A site made of a loose chain end, a helix bearing arginines and a strand edge poses a mixed chemical problem: a binder must accommodate exposed backbone, positive charge and hydrophobic side chains within one small area. Here the target is a polymerase beta nucleotidyltransferase domain-containing protein from Bacillota, and the binder is a nanobody. All structures and outcomes come from computation, not from experiment.

Target sequence: MPIHLPARVLRDISGFAAKNHIQRIILFGSRARGTHTERSDIDIAVSGGDFDSFYRDIKNDVHSLLMFDVVNLDDGISEELQKELDRDGVVIYEKTR

Starting nanobody: EVKLVESGGGLVQPGGSLRLSCAASGFTFSWSSMAWYRQTPGKQRDLVADINSDGSTDYGDSVKGRFTISRDNTKNTVYLQMNSLKPEDTAVYYCTAYLYKDPTSKLLIESWGQGTQVTVSS

Predicted starting complex, target first:
């Protein structure tokens, strides 16, 4: 399946994740399914680390004009979202030990 | 094995042109997100251009209008056409990719080439 994020955005996400000690980031939504448009939101689910600082970095400093929907997996998620992550999710960051 | 090999760098006068190539192997190229970055000594790597799997592109502010990124999925190659070169374009240019480790994986990884030198001097 094609990757539906620019390398610039993926690099920004990875850098912010490492800075804030994030454990894992999963792309979901239309970009994970390949049903997105050029203007579709970037939907990511995030676990571990300092979520609030990561969220601020994404909202303030990512090199993209697209809107991000950032969900904290540590806060619990709906059954519907969990099914979506299991079905479509693409791991775009995983902390190495 | 994943490989990214840049070529086409060299010495050029201001106002000149160069075309960089990045030959890719070891992954499903047509699914990948590709980019060119550049680095001058003592500085962080800067985005030059990126190209998504569907062919959509973006550019760093300092090169917009002068540089063009493109890809040829039949040759597993990404290109950077550099026109109207300036001394501040002098750098090592790196090809990068986000790719699936294998065709069935839902795990993305990042790979970088070794770089090719571009020098713009009068």
């Amino acid at each position: 399946m094609p990757i539906h994020l620019p390398a610039r955005v993926l690099r920004d996400i990875s850098g912010f994740a490492a800075k804030n000690h994030i454990q894992r980031i999963i792309l979901f939504g239309s970009r994970a399914r390949g049903t997105h448009t050029e203007r579709s939101d970037i939907d990511i689910a995030v676990s571990g680390g300092d979520f609030d600082s990561f969220y601020r970095d994404i909202k303030n400093d990512v090199h993209s004009l697209l809107m991000f929907d950032v969900v904290n997996l540590d806060d619990g998620i709906s059954e519907e979202l969990q099914k979506e992550l299991d079905r479509d999710g693409v791991v775009i960051y995983e902390k190495t030990r | 094995e994943v490989k990214l090999v840049e070529s086409g760098g060299g010495l050029v006068q201001p106002g000149g042109s160069l075309r960089l190539s990045c030959a890719a192997s070891g992954f499903t190229f047509s699914w990948s997100s590709m980019a060119w970055y550049r680095q001058t000594p003592g500085k962080q790597r800067d985005l030059v251009a990126d190209i998504n799997s569907d062919g959509s592109t973006d550019y760093g502010d300092s090169v917009k209008g002068r540089f063009t990124i493109s890809r040829d999925n039949t040759k597993n190659t990404v290109y950077l056409q550099m026109n109207s070169l300036k001394p501040e374009d002098t750098a090592v240019y790196y090809c990068t990719a986000y790719l699936y480790k294998d065709p069935t994986s839902k795990l993305l990884i990042e790979s970088w080439g070794q770089g090719t030198q571009v020098t713009v001097s009068s």

Numbering is sequential along each chain, not by an antibody scheme. Initially, the binder's CDR1 and CDR2 loops meet the target between Met1 and Arg8, while CDR3 spans the helix around target Arg11 and the strand around target Val91. Each round edits the template, the best design so far.

## Round 1: positions 50 and 58

With D50Y and D58Q in CDR2, the design scores far below the template. Binder Asp58 forms a salt bridge with target Arg8, and Asp50 lies close by. The variant has no reliable pose, so lost charge pairing and added bulk are only plausible causes.

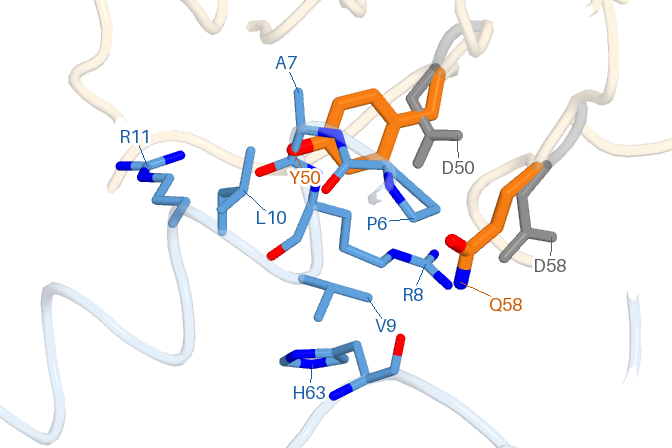
D50Y and D58Q laid onto the earlier pose near target Ala7, Arg8 and Arg11, with old side chains gray, new ones orange and target residues blue. Here and below, any dashes link polar atoms that lie close in one sampled model; the discussion ignores those that don't recur across predictions.

## Round 2: positions 53 and 108

S53K and L108F make binding far less likely, by the model. In the template, Ser53 hydrogen-bonds to the target's Ile3 backbone, and binder Leu108 nestles among target Ile3, Leu10, Val90 and Ile92. Either larger replacement could crowd its site, but the variant cannot be placed with confidence.

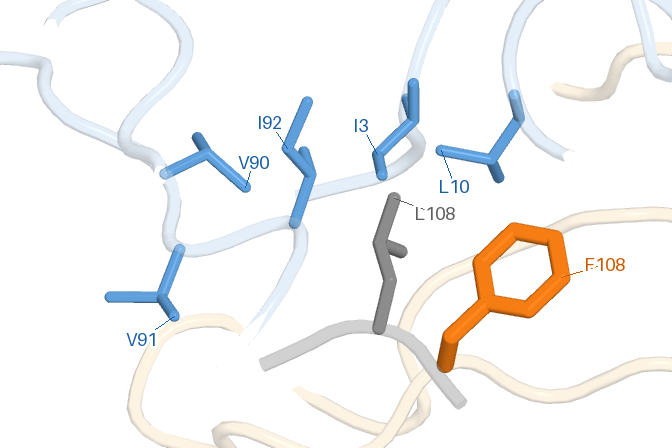
L108F beside target Ile3, Leu10, Val90 and Ile92.

## Round 3: position 107

L107Q, in CDR3, scores above the template and is carried forward. Glutamine keeps leucine's contact with target Val91 and adds a hydrogen bond to target Glu94, suggesting that this spot suits a polar tip. Binder Tyr100 also trades contact with target Val90 for a bond to the Met1 backbone.

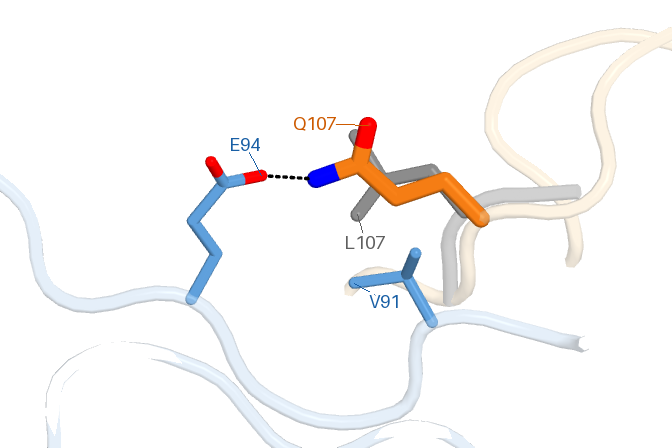
L107Q with target Val91 and Glu94.

## Round 4: positions 99 and 102

The CDR3 edits L99M and D102S give a design more likely to bind, by the model, and both enter the template. Binder residue 99 only grazes target Ile3 before and after, and residue 102 has no lasting target contact. The contacts do not explain the gain.

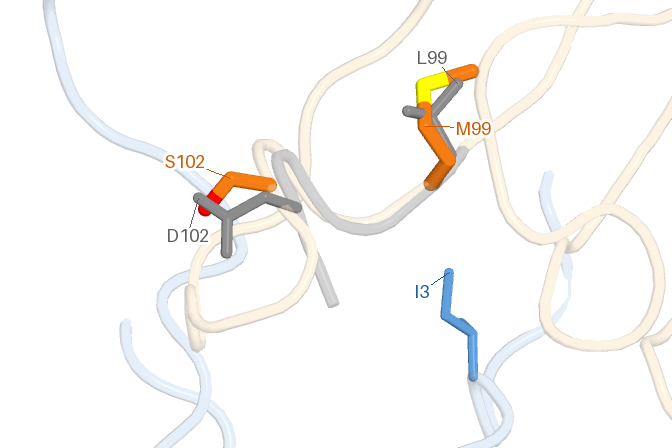
L99M and D102S, shown with target Ile3.

## Round 5: position 31

W31R, in CDR1, scores far below the template. Tryptophan lies against target Met1 and Pro2 while its backbone pairs with that of Ile3. Arginine engages only Met1, and binder Ser33 loses its bond to target Leu5. A flexible, charged side chain seems a poor support for this nonpolar segment.

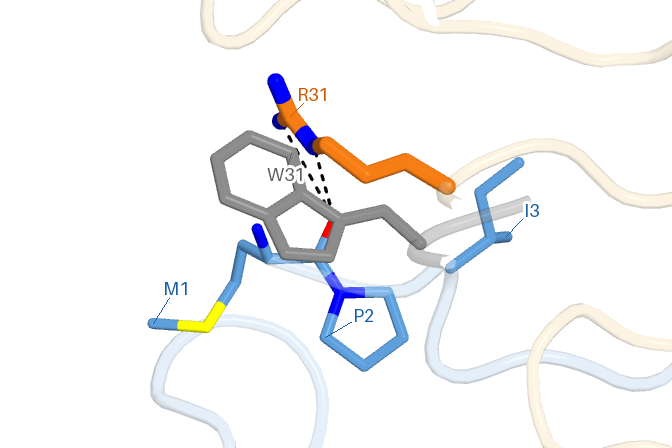
W31R beside target Met1, Pro2 and Ile3.

## Round 6: positions 52 and 59

Combining N52Y and Y59F in CDR2 leaves the design far less likely to bind, by the model. Binder residue 52 still rests on target Pro6, and residue 59 still skims target Arg8. Binder Ser33 exchanges packing against target Ala7 for a bond to its backbone, a shift that hardly explains so large a drop.

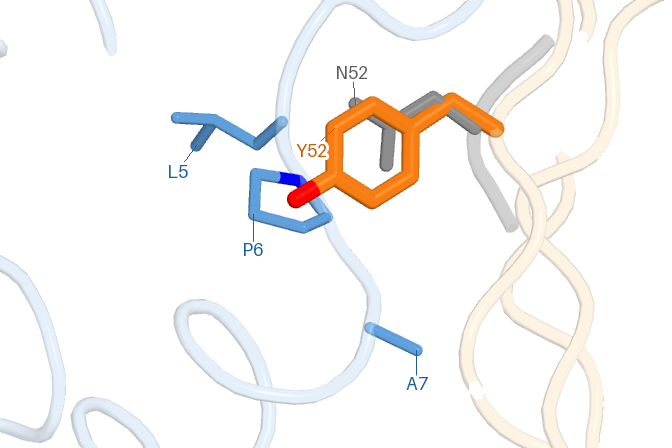
N52Y near target Leu5, Pro6 and Ala7.

## Round 7: position 35

The A35R variant scores far below the template. A small CDR1 side chain near target Ala7 becomes a long cation brushing Ala7, Leu10 and Arg11. Target Arg11 gains a salt bridge with binder Asp50 but leaves binder Tyr37, and binder Ser33 loses its contacts. The bulk or charge probably forces this rearrangement.

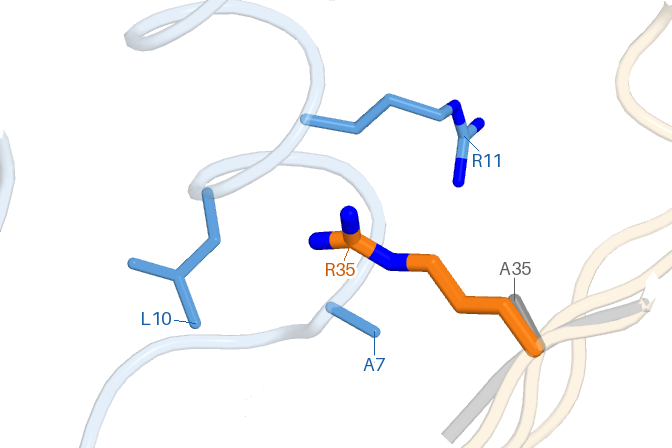
A35R near target Ala7, Leu10 and Arg11, with the old binder laid onto the new pose.

## Round 8: positions 53 and 98

By the model, S53E with Y98L is far less likely to bind. Binder Glu53 preserves the bond to the target's Ile3 backbone. In CDR3, Tyr98 covers target Ala7, Leu10 and Arg11 and bonds to the Arg11 backbone, whereas leucine gives up that bond and Ala7. Reduced coverage may matter, though neither edit is tested alone.

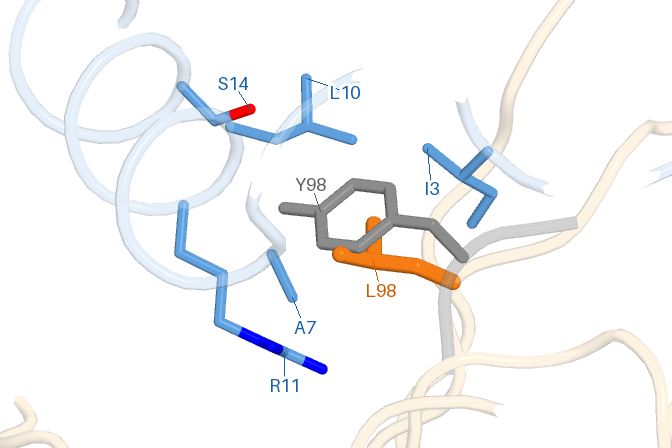
Y98L facing target Ala7, Leu10 and Arg11.

## Round 9: position 98

Y98Q scores about level with the template, which keeps tyrosine. Glutamine covers the same target helix residues and bonds to the backbone of Ala7 instead of Arg11, while several neighbouring hydrogen bonds rearrange. An aromatic ring therefore appears dispensable if reach and a polar end remain.

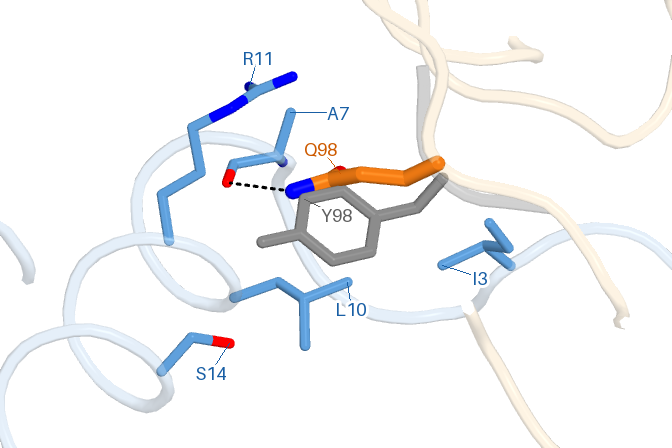
Y98Q facing target Ala7, Leu10 and Arg11.

## Round 10: position 31

W31I scores below the template. Isoleucine retains the packing on target Met1 and Pro2 and the backbone pairing with Ile3, so no lost contact explains the result. Tryptophan's broader face may simply cover these residues better.

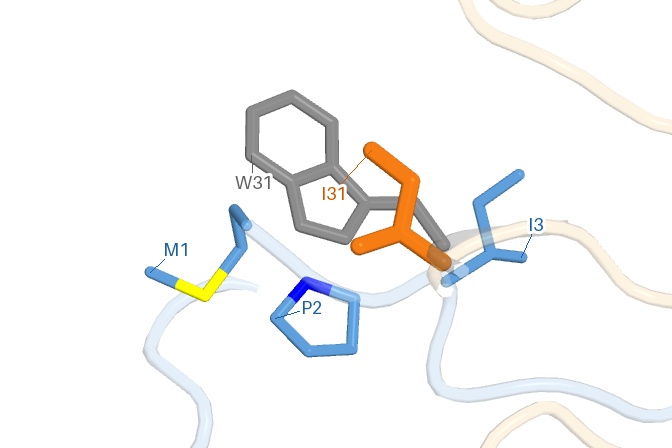
W31I beside target Met1, Pro2 and Ile3.

## Round 11: positions 35 and 106

Together, A35W and K106F make binding far less likely, by the model. Template Ala35 sits near target Ala7, while CDR3's Lys106 bonds to the backbones of target Arg87 and Val91. No dependable pose emerges. Crowding at position 35 would fit round 7, but losing lysine may also contribute.

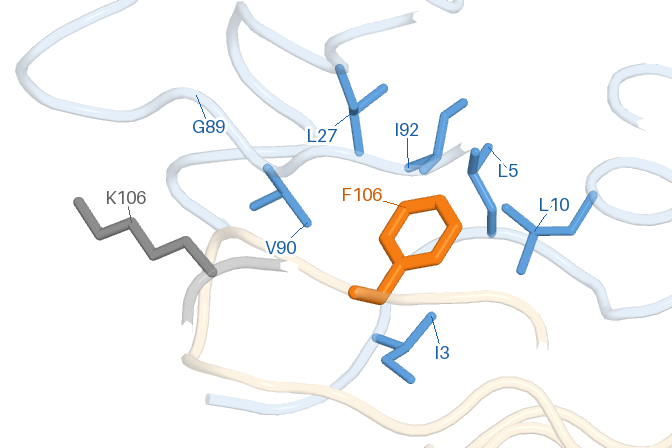
K106F laid onto the earlier pose, with target Gly89, Val90 and Ile92.

## Round 12: position 99

With M99W, the design scores far below the template. Methionine's faint contact with target Ile3 disappears, and binder Lys106 gains contact with target Val90. These changes explain little; the large ring might disturb the shape of CDR3.

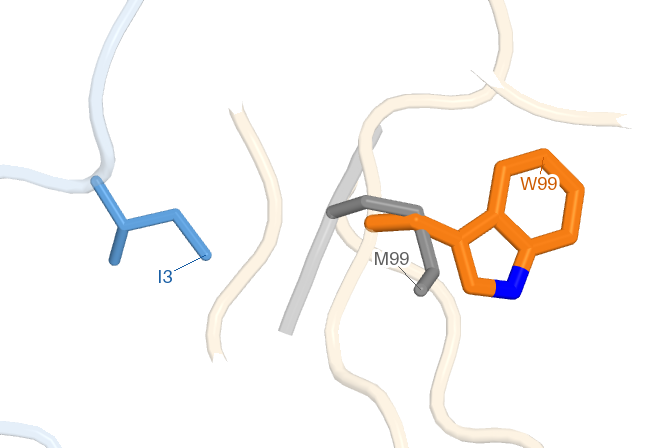
M99W, shown with target Ile3.

## Round 13: positions 98 and 106

Y98F plus K106P scores far below the template, and its pose is uncertain. Phenylalanine lacks the hydroxyl with which binder Tyr98 probably bonds to target Arg11. Proline lacks both lysine's amine and a backbone NH, putting the bonds to target Arg87 and Val91 at risk. Either loss could be responsible.

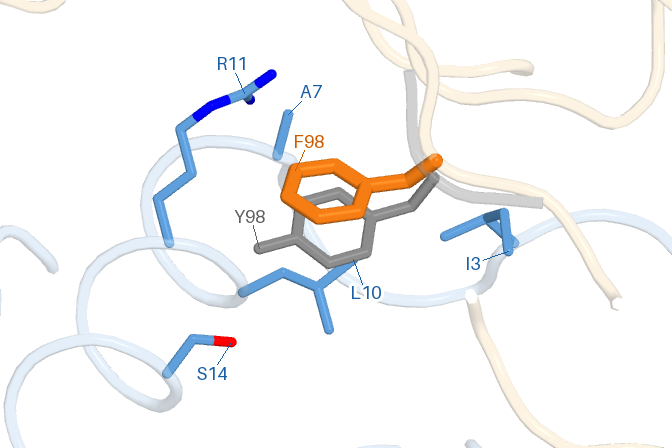
Y98F facing target Ala7, Leu10 and Arg11.

## Round 14: positions 33 and 34

A design carrying S33W and M34K in CDR1 is far less likely to bind, by the model. Binder Ser33 fits against target Ala7 and bonds to the Leu5 backbone, whereas binder Met34 scarcely reaches the target. Without a trustworthy pose the causes are inferred: tryptophan may not fit, and lysine puts charge where nanobodies usually bury a side chain.

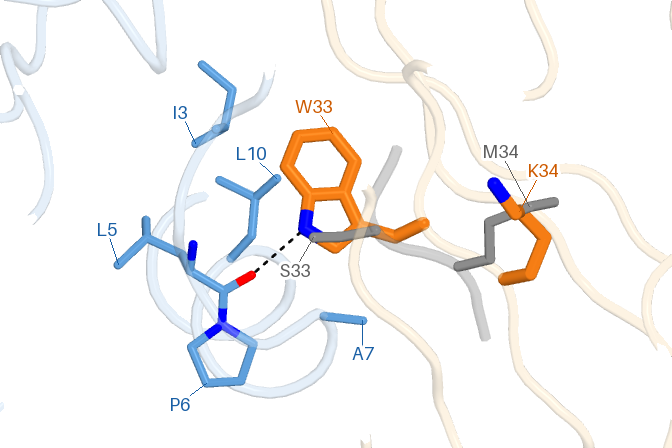
S33W and M34K near target Leu5, Pro6 and Ala7.

## Round 15: positions 31 and 53

The pair W31P and S53N scores far below the template. Both binder positions lose their hydrogen bonds to target Ile3 and keep only glancing contacts, and binder Ser33 lets go of target Leu5 and Ala7. Proline may distort CDR1, although its effect cannot be separated from asparagine's.

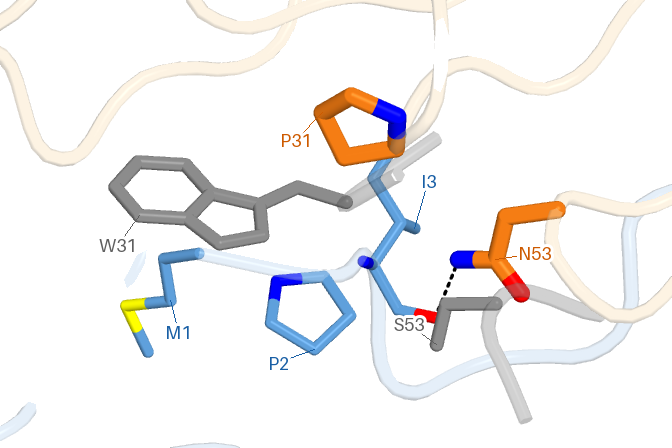
W31P and S53N beside target Met1, Pro2 and Ile3.

## Round 16: position 106

K106V makes the design less likely to bind, by the model. Backbone pairing with target Val91 survives, but the bond to the Arg87 backbone goes, as does binder Gln107's bond to target Glu94. Lysine's long, amine-tipped side chain apparently supplies an anchor that valine cannot.

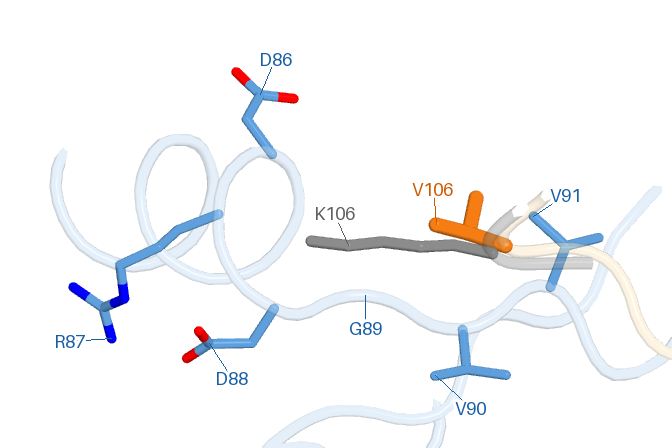
K106V with target Arg87, Val90 and Val91.

## Round 17: position 33

S33N scores much the same as the template and is not kept. Asparagine retains the bond to target Leu5, adds one to the Ile3 backbone and packs against Ile3 instead of Ala7. Binder Trp31 and Ser53 lose their own bonds to target Ile3, so gains and losses plausibly cancel.

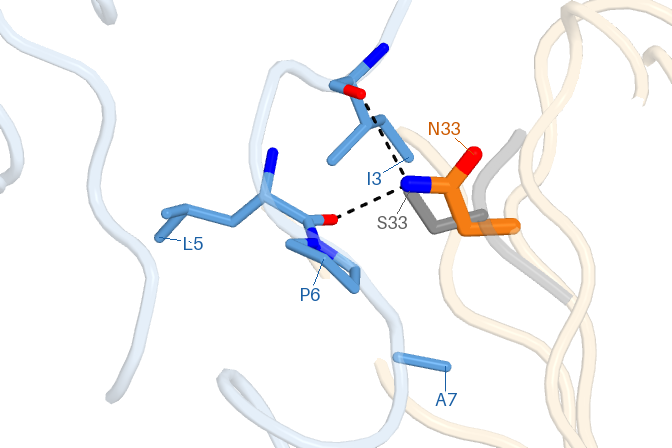
S33N near target Ile3, Leu5 and Ala7.

## Round 18: positions 59 and 108

Y59S with L108V scores above the template, and both edits are kept. Binder Val108 holds target Ile3 and Ile92 and the backbone pairing with Val91, while giving up Leu10 and Val90. Binder residue 59 loses its marginal contact with target Arg8, and binder Asp50 now packs against that arginine and bonds to its backbone. This closer fit may help, but neither edit can be credited alone.

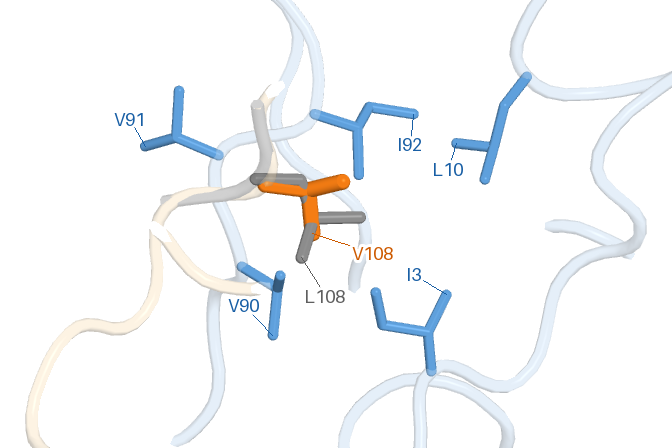
L108V among target Ile3, Leu10, Val91 and Ile92.

## Round 19: positions 50 and 106

After D50W and K106D, binding is far less likely, by the model. The edits remove binder Asp50, which in this template forms a salt bridge with target Arg8, and put an acid where lysine bonds to the target's Arg87 backbone. Both look chemically mismatched, though no reliable pose is available to confirm it.

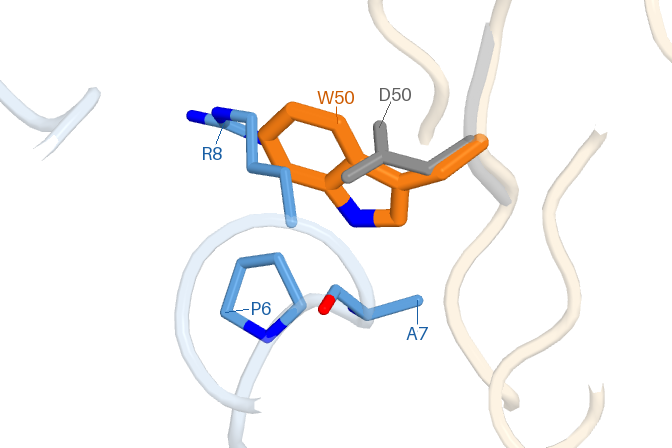
D50W laid onto the earlier pose beside target Pro6, Ala7 and Arg8.

## The resulting design

The best design is that of round 18, which carries Y59S, L99M, D102S, L107Q and L108V. It scores far above the start, and its interface is predicted with confidence.

Final nanobody: EVKLVESGGGLVQPGGSLRLSCAASGFTFSWSSMAWYRQTPGKQRDLVADINSDGSTDSGDSVKGRFTISRDNTKNTVYLQMNSLKPEDTAVYYCTAYMYKSPTSKQVIESWGQGTQVTVSS

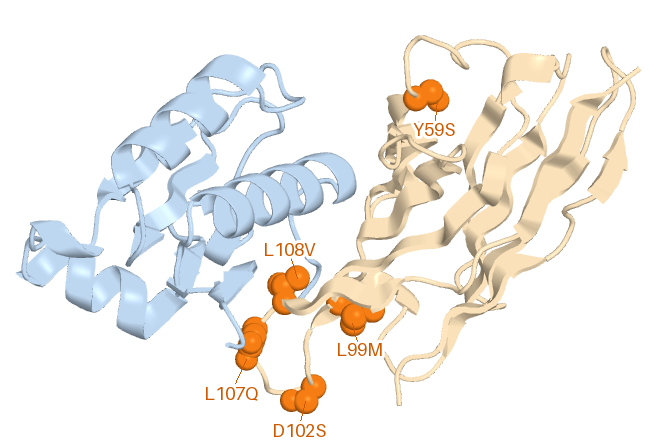
The whole final complex, with the target pale blue, the binder pale orange and side chains that differ from the start as orange spheres.

## What this target wants

The predictions favor a binder that satisfies exposed backbone on both sides of the site. At the target's N-terminus, this means a broad nonpolar side chain at binder position 31, best as tryptophan, with compact polar residues at 33 and 53 and support from Tyr100. Along the target strand, it means backbone pairing with Val91 from binder positions 106 and 108, with lysine at 106, polar-tipped glutamine at 107 and a modest aliphatic residue at 108.

On the helix, the favored design meets target Arg8 with binder Asp50 and Asp58, and target Arg11 with binder Glu110, Tyr37 and Trp112. Binder position 98 suits a long side chain with a polar end, either tyrosine or glutamine.

Single edits argue against arginine at binder positions 31 and 35, tryptophan at 99 and, less strongly, isoleucine at 31 and valine at 106. Paired edits suggest, with less certainty, avoiding large aromatics at 33, 50, 52 and 108, and proline wherever the binder's backbone pairs with the target's.